# Side-chain edits at the interface of an ApaG minibinder

The starting design is a 75-residue minibinder that lays one strand along an exposed strand of its target, Protein ApaG, with a helix and a second strand lending further contacts.

Target sequence: MVTTITDGVRVSVETIYQPEYSNPANDHFMFAYKINIENTSAYAVQLLSRHWLIFDSNGVKREVEGEGVVGQQPVIEPGSSHEYVSGCNLKTDIGTMKGEYQMVRLLDNAQFDVIIPEFHLVAPYRMN

Starting design: NNKKKLKLKTMTVEYPSDRPLTAEELLKVARQAVLDVLGLGDDADDDLAFEALQTKKGYDFQIFYFIDPADDPDR

The predicted pose of the binder on its target:
Amino acid sequence: MVTTITDGVRVSVETIYQPEYSNPANDHFMFAYKINIENTSAYAVQLLSRHWLIFDSNGVKREVEGEGVVGQQPVIEPGSSHEYVSGCNLKTDIGTMKGEYQMVRLLDNAQFDVIIPEFHLVAPYRMN
Amino acid sequence: NNKKKLKLKTMTVEYPSDRPLTAEELLKVARQAVLDVLGLGDDADDDLAFEALQTKKGYDFQIFYFIDPADDPDR
Repeated sequence: MVTTITDGVRVSVETIYQPEYSNPANDHFMFAYKINIENTSAYAVQLLSRHWLIFDSNGVKREVEGEGVVGQQPVIEPGSSHEYVSGCNLKTDIGTMKGEYQMVRLLDNAQFDVIIPEFHLVAPYRMN
Repeated sequence: NNKKKLKLKTMTVEYPSDRPLTAEELLKVARQAVLDVLGLGDDADDDLAFEALQTKKGYDFQIFYFIDPADDPDR
């Protein structure tokens, strides 16, 4: 699990390799990751959009960007959290992801970026 | 600005469940949705990413998948 805090917003990512839904013989490696966004500040914040970068060790990059998360722009009150599950596949057994959320502090409408910490997608390949 | 690059497709899925699902179960739902839309078998190789959020009735998904424009179904 990796975690970081940006302007009082803590982002934590727990990654799980999915061997049952992976097919290494066909270069298909599946990963799921649970994301927790905790507002440790004294002010309500609203998630506006996200930007993900997915790096496969074969040099391929993929990008996902858009408004909200699962079509929502949640307001996260002080001391509250927003949690969701995400996932992707890679063509190799190792890669990384990182990104950012664009948020607004509702007190003064200040926009700011919250770091999604870089995390590794690693298959325990030698298990068979 | 797209010449011969993969086309990003997005879909939403509402999945009913009376219990919390594991990350493994959620991935299975997202992958099956992509396979169903593309008419592919369980052993197919396809690129996807997804986001899943627990709701009162189960889960809402936003699923991203990539297709070759030449293989886009004419349906």

Binder strand 2 pairs with the target through backbone hydrogen bonds from L48, F50 and A52 to target N89, G87 and V85. Helix 1 rests against target Q18, Y21 and M30, strand 3 meets target R50, R62 and V64, and an acidic loop reaches target N89 and K91. All structures and effects described here are model predictions, untested by experiment.

Each round edits the reference, the best design so far, and edits carry forward only when the variant becomes the new reference. Residues belong to the binder unless marked as the target's.

## 1. E24T

In helix 1, E24 lies against target Y21, close to the like charge of target E20. The variant is predicted to bind better and becomes the reference. T24 keeps the tyrosine contact and hydrogen bonds to target Q18, while D45 trades its salt bridge with target K91 for contacts with target N23 and H28. Relief of charge repulsion is a likely reason for the gain.

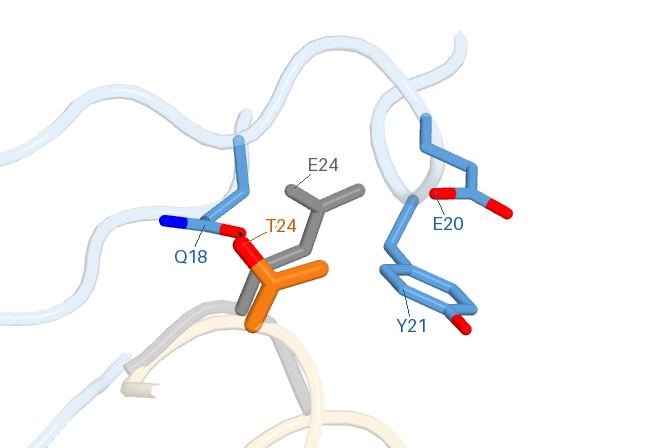
E24T beside target Q18, E20 and Y21, with the old side chain gray, the new one orange and target residues blue. Throughout, dashed lines are the polar contacts of just the one model drawn; the description keeps to bonds found in a majority of the models.

## 2. R31F+L48H+F64V

R31 in the helix touches target Y21, L48 in strand 2 covers target M30, and F64 in strand 3 meets target V64. This combination is a far poorer predicted binder, with no reliable placement on ApaG. A more polar residue at 48 and a smaller one at 64 may weaken hydrophobic packing, but the three effects cannot be separated.

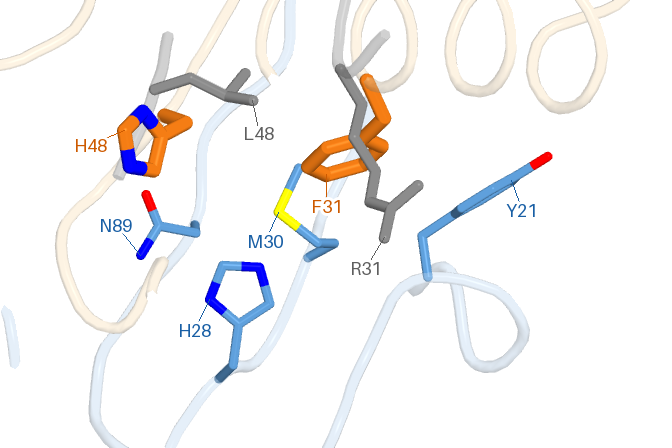
L48H and R31F, overlaid on the reference pose, near target Y21, H28, M30 and N89.

## 3. L27V+A49S

Helix residue L27 sits among target Q18, Y21 and M30, and A49 in strand 2 faces target C88. The pair is predicted to bind better, so both edits carry forward. Each new residue keeps the same partners, while D47, F50 and L53 lose some packing. Compact valine may fit the patch more easily, although the contacts do not explain the gain.

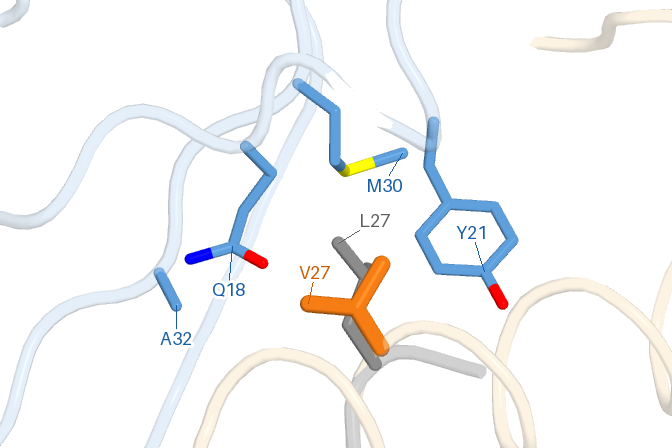
L27V among target Q18, Y21, M30 and A32.

## 4. V27I+L53E+F61L

V27 occupies that same patch, L53 in strand 2 lies on target V70 and H82, and F61 in strand 3 grazes target V70. Predicted binding is far worse. I27 and L61 keep their predecessors' contacts, but E53 loses target H82. Placing a charge against nonpolar target V70 is a plausible cost, though it is not tested alone.

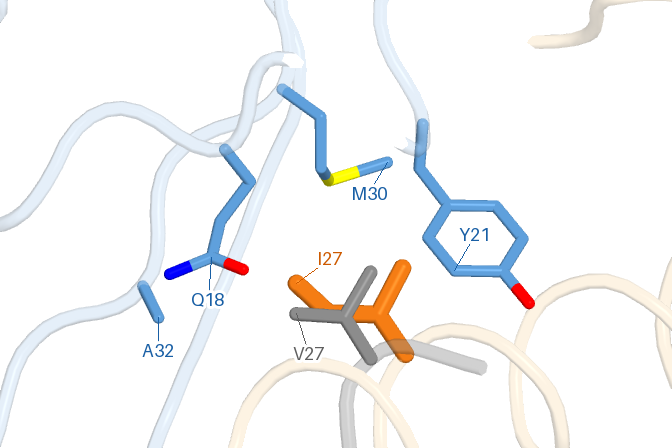
V27I with target Q18, Y21, M30 and A32.

## 5. D46P+S49A+F66W

Loop residue D46 only brushes target H28 and N89, S49 contacts target C88, and F66 in strand 3 just reaches target R62. The result is a better predicted binder and the new reference. W66 settles against target R62 and V64, while P46 and the restored A49 keep similar contacts. D45 adds a hydrogen bond to target N26, and F50 and E51 gain packing. The larger ring and a stiffer loop could both contribute.

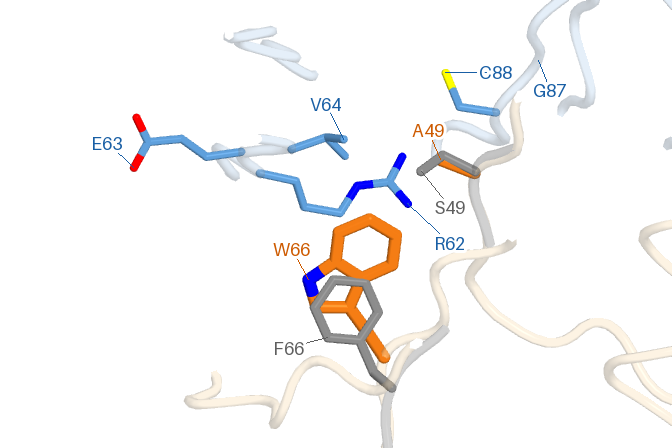
S49A and F66W near target R62, V64, G87 and C88.

## 6. T24M+F61Y

T24 hydrogen bonds to target Q18 and touches target Y21, whereas F61 has only a glancing contact with target V70. The variant is predicted to bind about as well, and the reference stands. M24 exchanges the hydrogen bond for packing against target E20, and Y61 stays peripheral. This suggests that avoiding negative charge at 24 matters more than the bond itself.

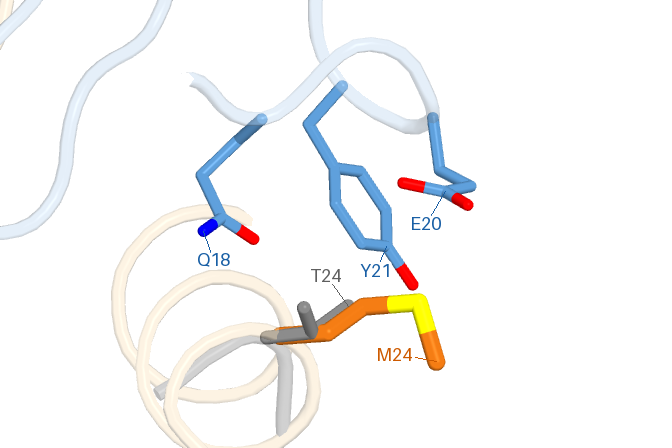
T24M beside target Q18, E20 and Y21.

## 7. V27E

V27 nestles among target Q18, Y21 and M30. With glutamate there, the design is predicted to bind worse. E27 reaches the same residues, but L48 loses target M30 and E51 loses target V69. A carboxylate probably pays to shed water in this partly hydrophobic patch, where none of its partners offers a positive charge.

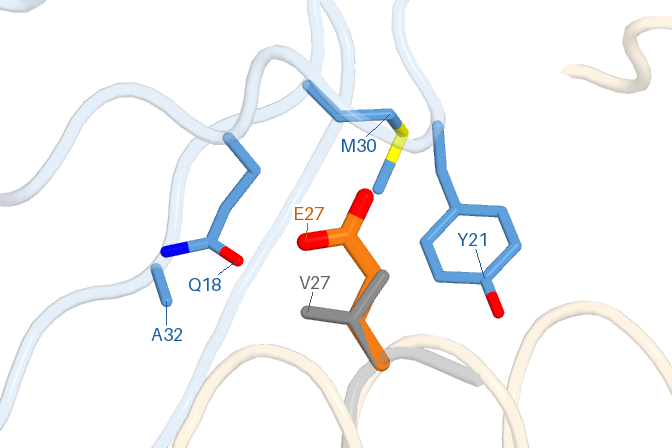
V27E among target Q18, Y21, M30 and A32.

## 8. T24D+A49L+W66F

In the reference, T24 bonds to target Q18, A49 touches target C88, and W66 spans target R62 and V64. These edits give a poorer predicted binder. D24 loses the hydrogen bond and F66 loses target V64, although L49 extends to target I54 and V64. The acid near target E20 and the smaller ring may outweigh the added packing.

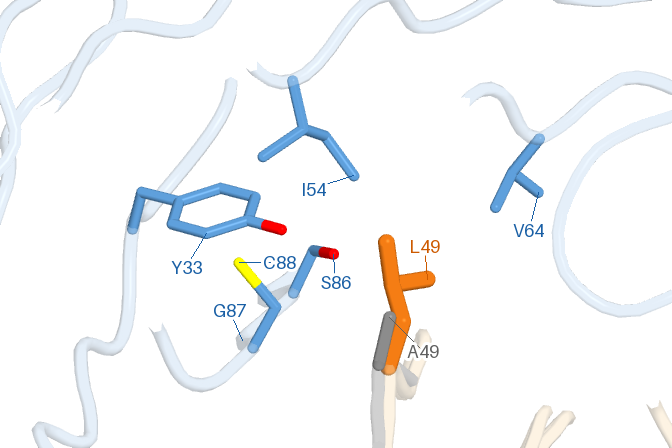
A49L near target I54, V64 and C88.

## 9. A23Q+F50K

Helix residue A23 lies just within reach of target I16, Q18 and A32, while F50 covers target V85, S86 and G87. The variant is predicted to bind far worse, and its position on the target is unresolved. Lysine lacks the flat ring that can lie over a glycine, and glutamine may crowd the helix, so either could be responsible.

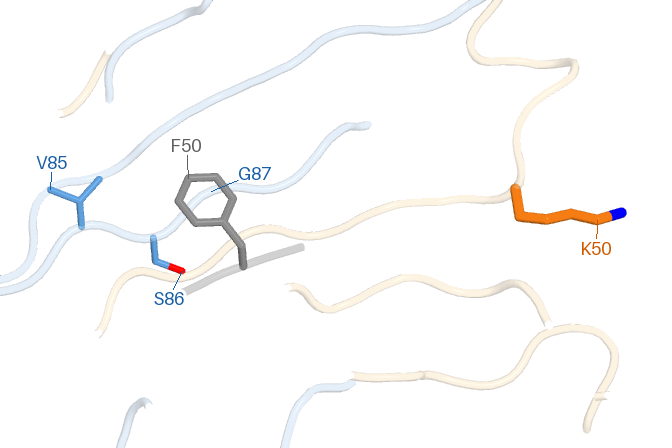
F50K, overlaid on the reference pose, with target V85, S86 and G87.

## 10. R31I+Q32K+A49L

R31 leans on target Y21, its helix neighbor Q32 has no lasting target contact, and A49 meets target C88. Predicted binding is essentially unchanged, so the edits are not kept. I31 adds target M30, K32 stays clear, and L49 adds target W52, I54 and V64. E51 also hydrogen bonds to target W52. Here a more extensive interface brings no net gain.

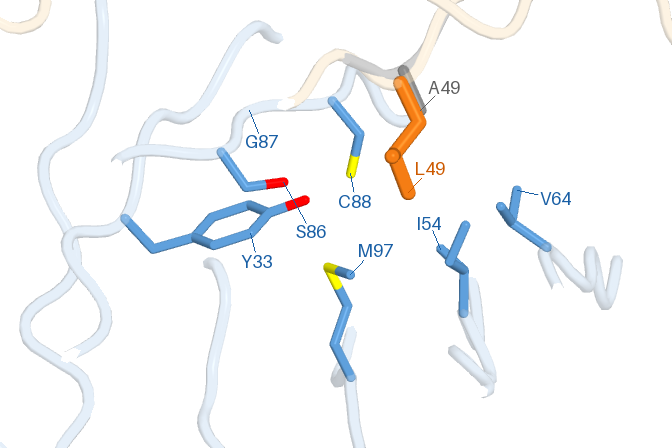
A49L with target I54, V64, C88 and M97.

## 11. V27L+A52Y+F64M

V27 contacts target Q18, Y21 and M30, A52 pairs with the backbone of target V85, and F64 rests on target V64. The outcome is a far poorer predicted binder. L27 and M64 retain those partners. Y52 keeps the backbone bond and now presses against target V85, which L26 and F50 both lose. The bulky tyrosine may displace its neighbors, though the other edits could share the cost.

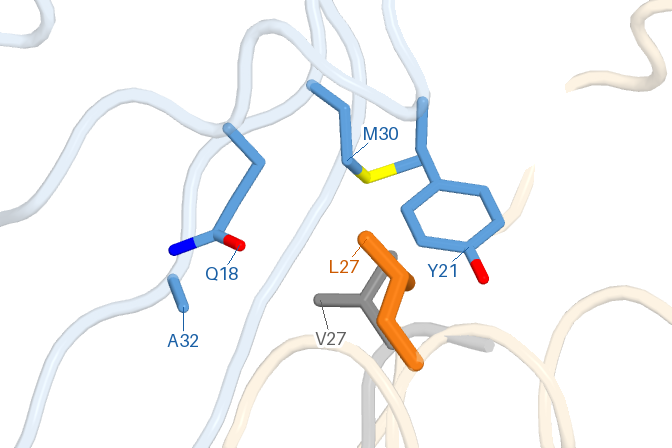
V27L among target Q18, Y21, M30 and A32.

## 12. L48I+A49L

L48 touches target M30 and makes backbone hydrogen bonds with target N89, next to the contact between A49 and target C88. The variant is predicted to bind about equally well and is set aside. I48 preserves leucine's interactions and L49 adds target I54, while nearby contacts are both gained and lost. Both positions appear to accept these aliphatic replacements.

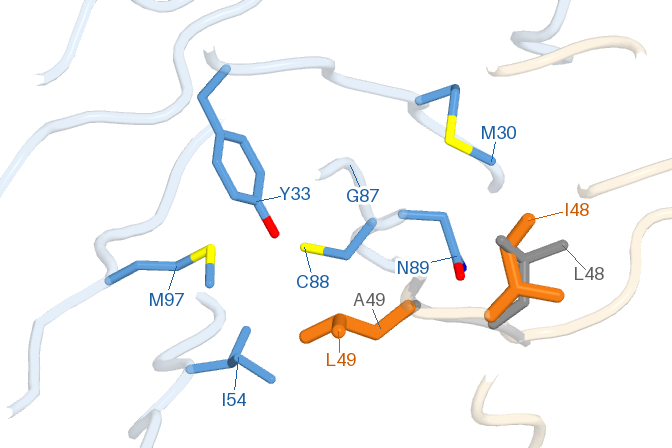
L48I and A49L near target M30, I54, C88 and N89.

## 13. D45K+A49V+F61D

D45 hydrogen bonds to target N23 and N26 and lies against target H28. A49 faces target C88, and F61 skims target V70. Together the edits are predicted to make binding far worse, and no dependable complex emerges. Charge reversal may disrupt the loop's bonds, and aspartate at 61 may destabilize the binder's own sheet, but neither effect is isolated.

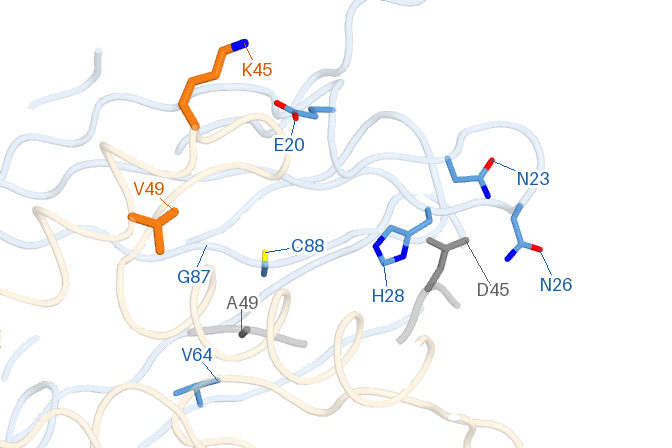
D45K and A49V, overlaid on the reference pose, near target N23, N26, H28 and C88.

## 14. A49L+Q62L

A49 touches target C88, while Q62 in strand 3 hydrogen bonds to target R50 and contacts target V70. This variant is a far poorer predicted binder, too uncertainly placed to assign contacts. Because A49L is tolerated in rounds 10 and 12, suspicion falls on Q62L, whose side chain cannot accept a hydrogen bond from the arginine.

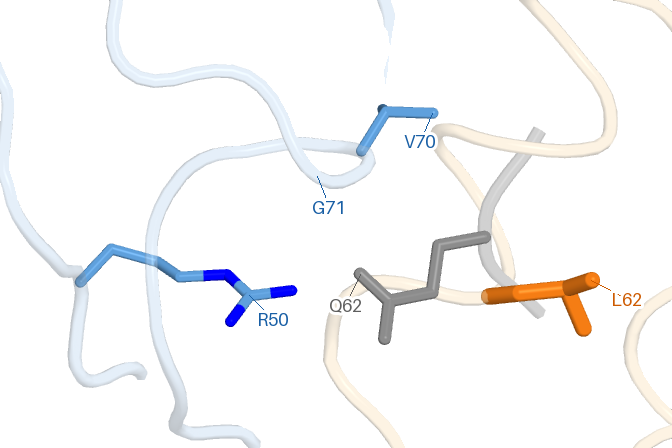
Q62L, overlaid on the reference pose, beside target R50, V70 and G71.

## 15. F50E+F64Q

The ring of F50 lies across target V85, S86 and G87, and that of F64 meets target V64. Replacing both gives far worse predicted binding, with no well-defined arrangement of the two proteins. Losing nonpolar surface on two strands at once is the likely cause, although each edit's share is unknown.

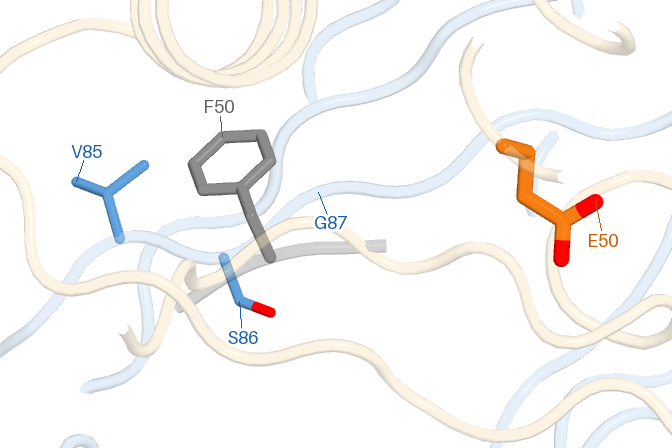
F50E, overlaid on the reference pose, with target V85, S86 and G87.

## 16. D47N

Loop residue D47 forms a hydrogen bond with target N89 and a salt bridge with target K91. The amide version is predicted to bind neither better nor worse, leaving the reference in place. N47 keeps the first bond, loses the salt bridge and hydrogen bonds to target R62. The charge appears dispensable, perhaps because the new bond compensates.

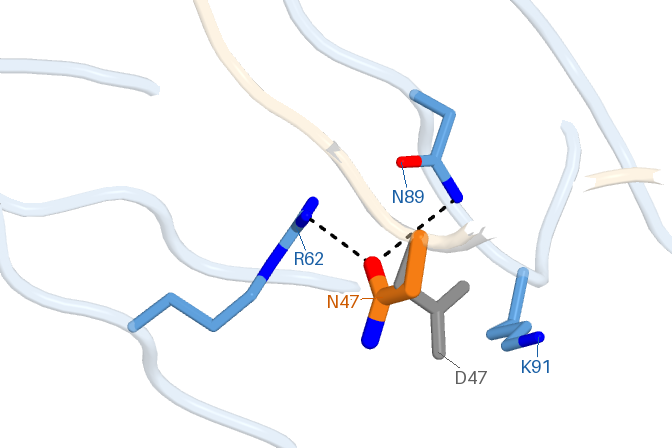
D47N near target R62, N89 and K91.

## 17. V27K+L48R

V27 and L48 converge on target M30 from the helix and strand 2. With both made basic, the design is predicted to bind far worse and cannot be placed with confidence. Two long, positively charged side chains would probably repel each other and be poorly solvated around the methionine.

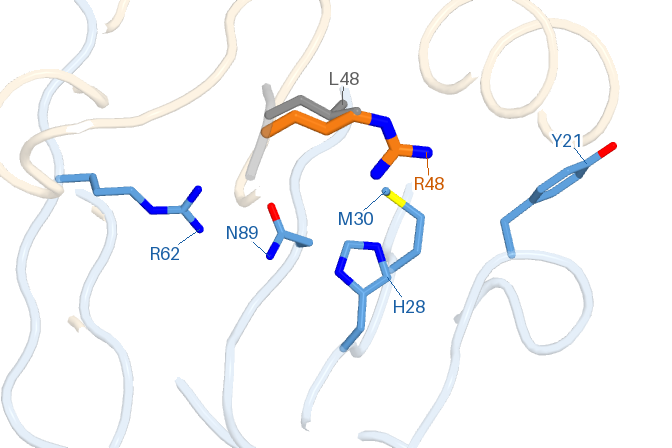
L48R, overlaid on the reference pose, near target Y21, H28, M30 and N89.

## 18. F50A+F61Y

F50 covers the target strand from V85 to G87, and F61 lightly touches target V70. The pair yields a poorer predicted binder. A50 retains the backbone hydrogen bonds but loses the ring's packing, while Y61 remains marginal. Since F61Y is part of a neutral variant in round 6, the missing ring at 50 is the likelier cause.

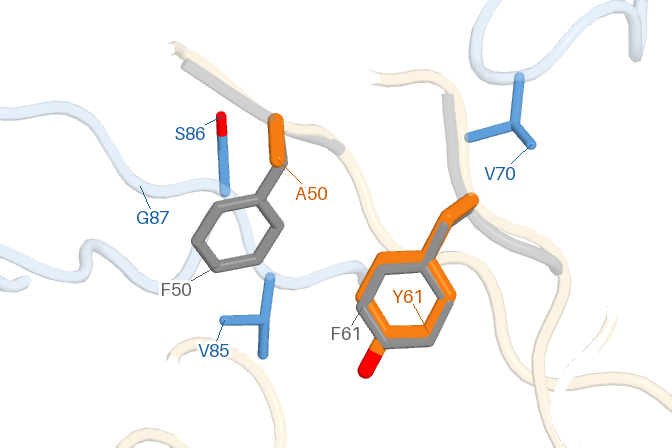
F50A and F61Y with target V70, V85, S86 and G87.

## 19. A23S+F50S+Q62F

A23 grazes target I16, Q18 and A32, F50 lies over target V85 to G87, and Q62 bonds to target R50. The variant is predicted to bind far worse. S23 remains a faint contact, and S50 gains a hydrogen bond to the backbone of target G87 but loses the packing. F62 keeps target V70 without the bond to the arginine. The new polar contact apparently cannot offset these combined losses.

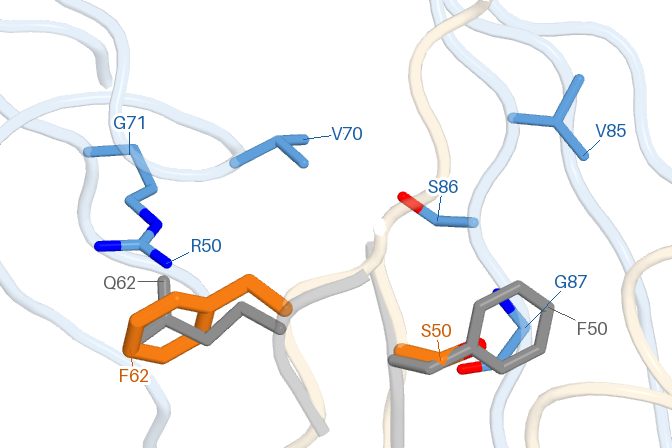
F50S and Q62F near target R50, V70, V85 and G87.

## The final design

The best design is the reference from round 5, which carries E24T+L27V+D46P+F66W, with position 49 back at alanine. It is predicted to bind far better than the start, and its interface is modelled with confidence.

Final sequence: NNKKKLKLKTMTVEYPSDRPLTATELVKVARQAVLDVLGLGDDADPDLAFEALQTKKGYDFQIFYWIDPADDPDR

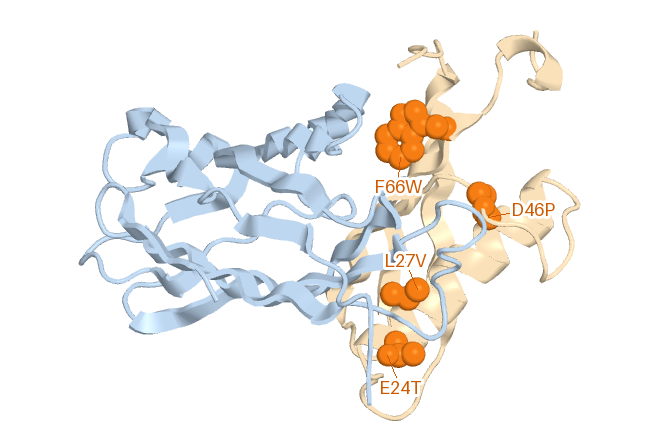
The final complex, with the target pale blue, the binder pale orange and side chains that differ from the start as orange spheres.

## What ApaG wants from a binder

The predictions favor a strand, binder positions 48 to 52, that pairs with target V85 to N89 and is supported by hydrophobic side chains. Phenylalanine suits position 50, where every replacement tried belongs to a poorer predicted binder. Around target M30, the preference is for valine at 27 and leucine or isoleucine at 48. Alanine suffices at 49, and the best design keeps a small residue at 52 and leucine at 53.

On the flanks, the favored designs have an uncharged residue at 24 near target E20, a hydrogen bond acceptor at 62 for target R50, and aromatic rings at 64 and 66 by target V64 and R62. The loop holds aspartate at 45 and proline at 46, and accepts either an acid or an amide at 47.

The predictions argue against charge at 27, 48, 50 or 53, bulk at 52 and a nonpolar residue at 62. Apart from the single edits at 24, 27 and 47, these preferences are inferred from edits made in combination.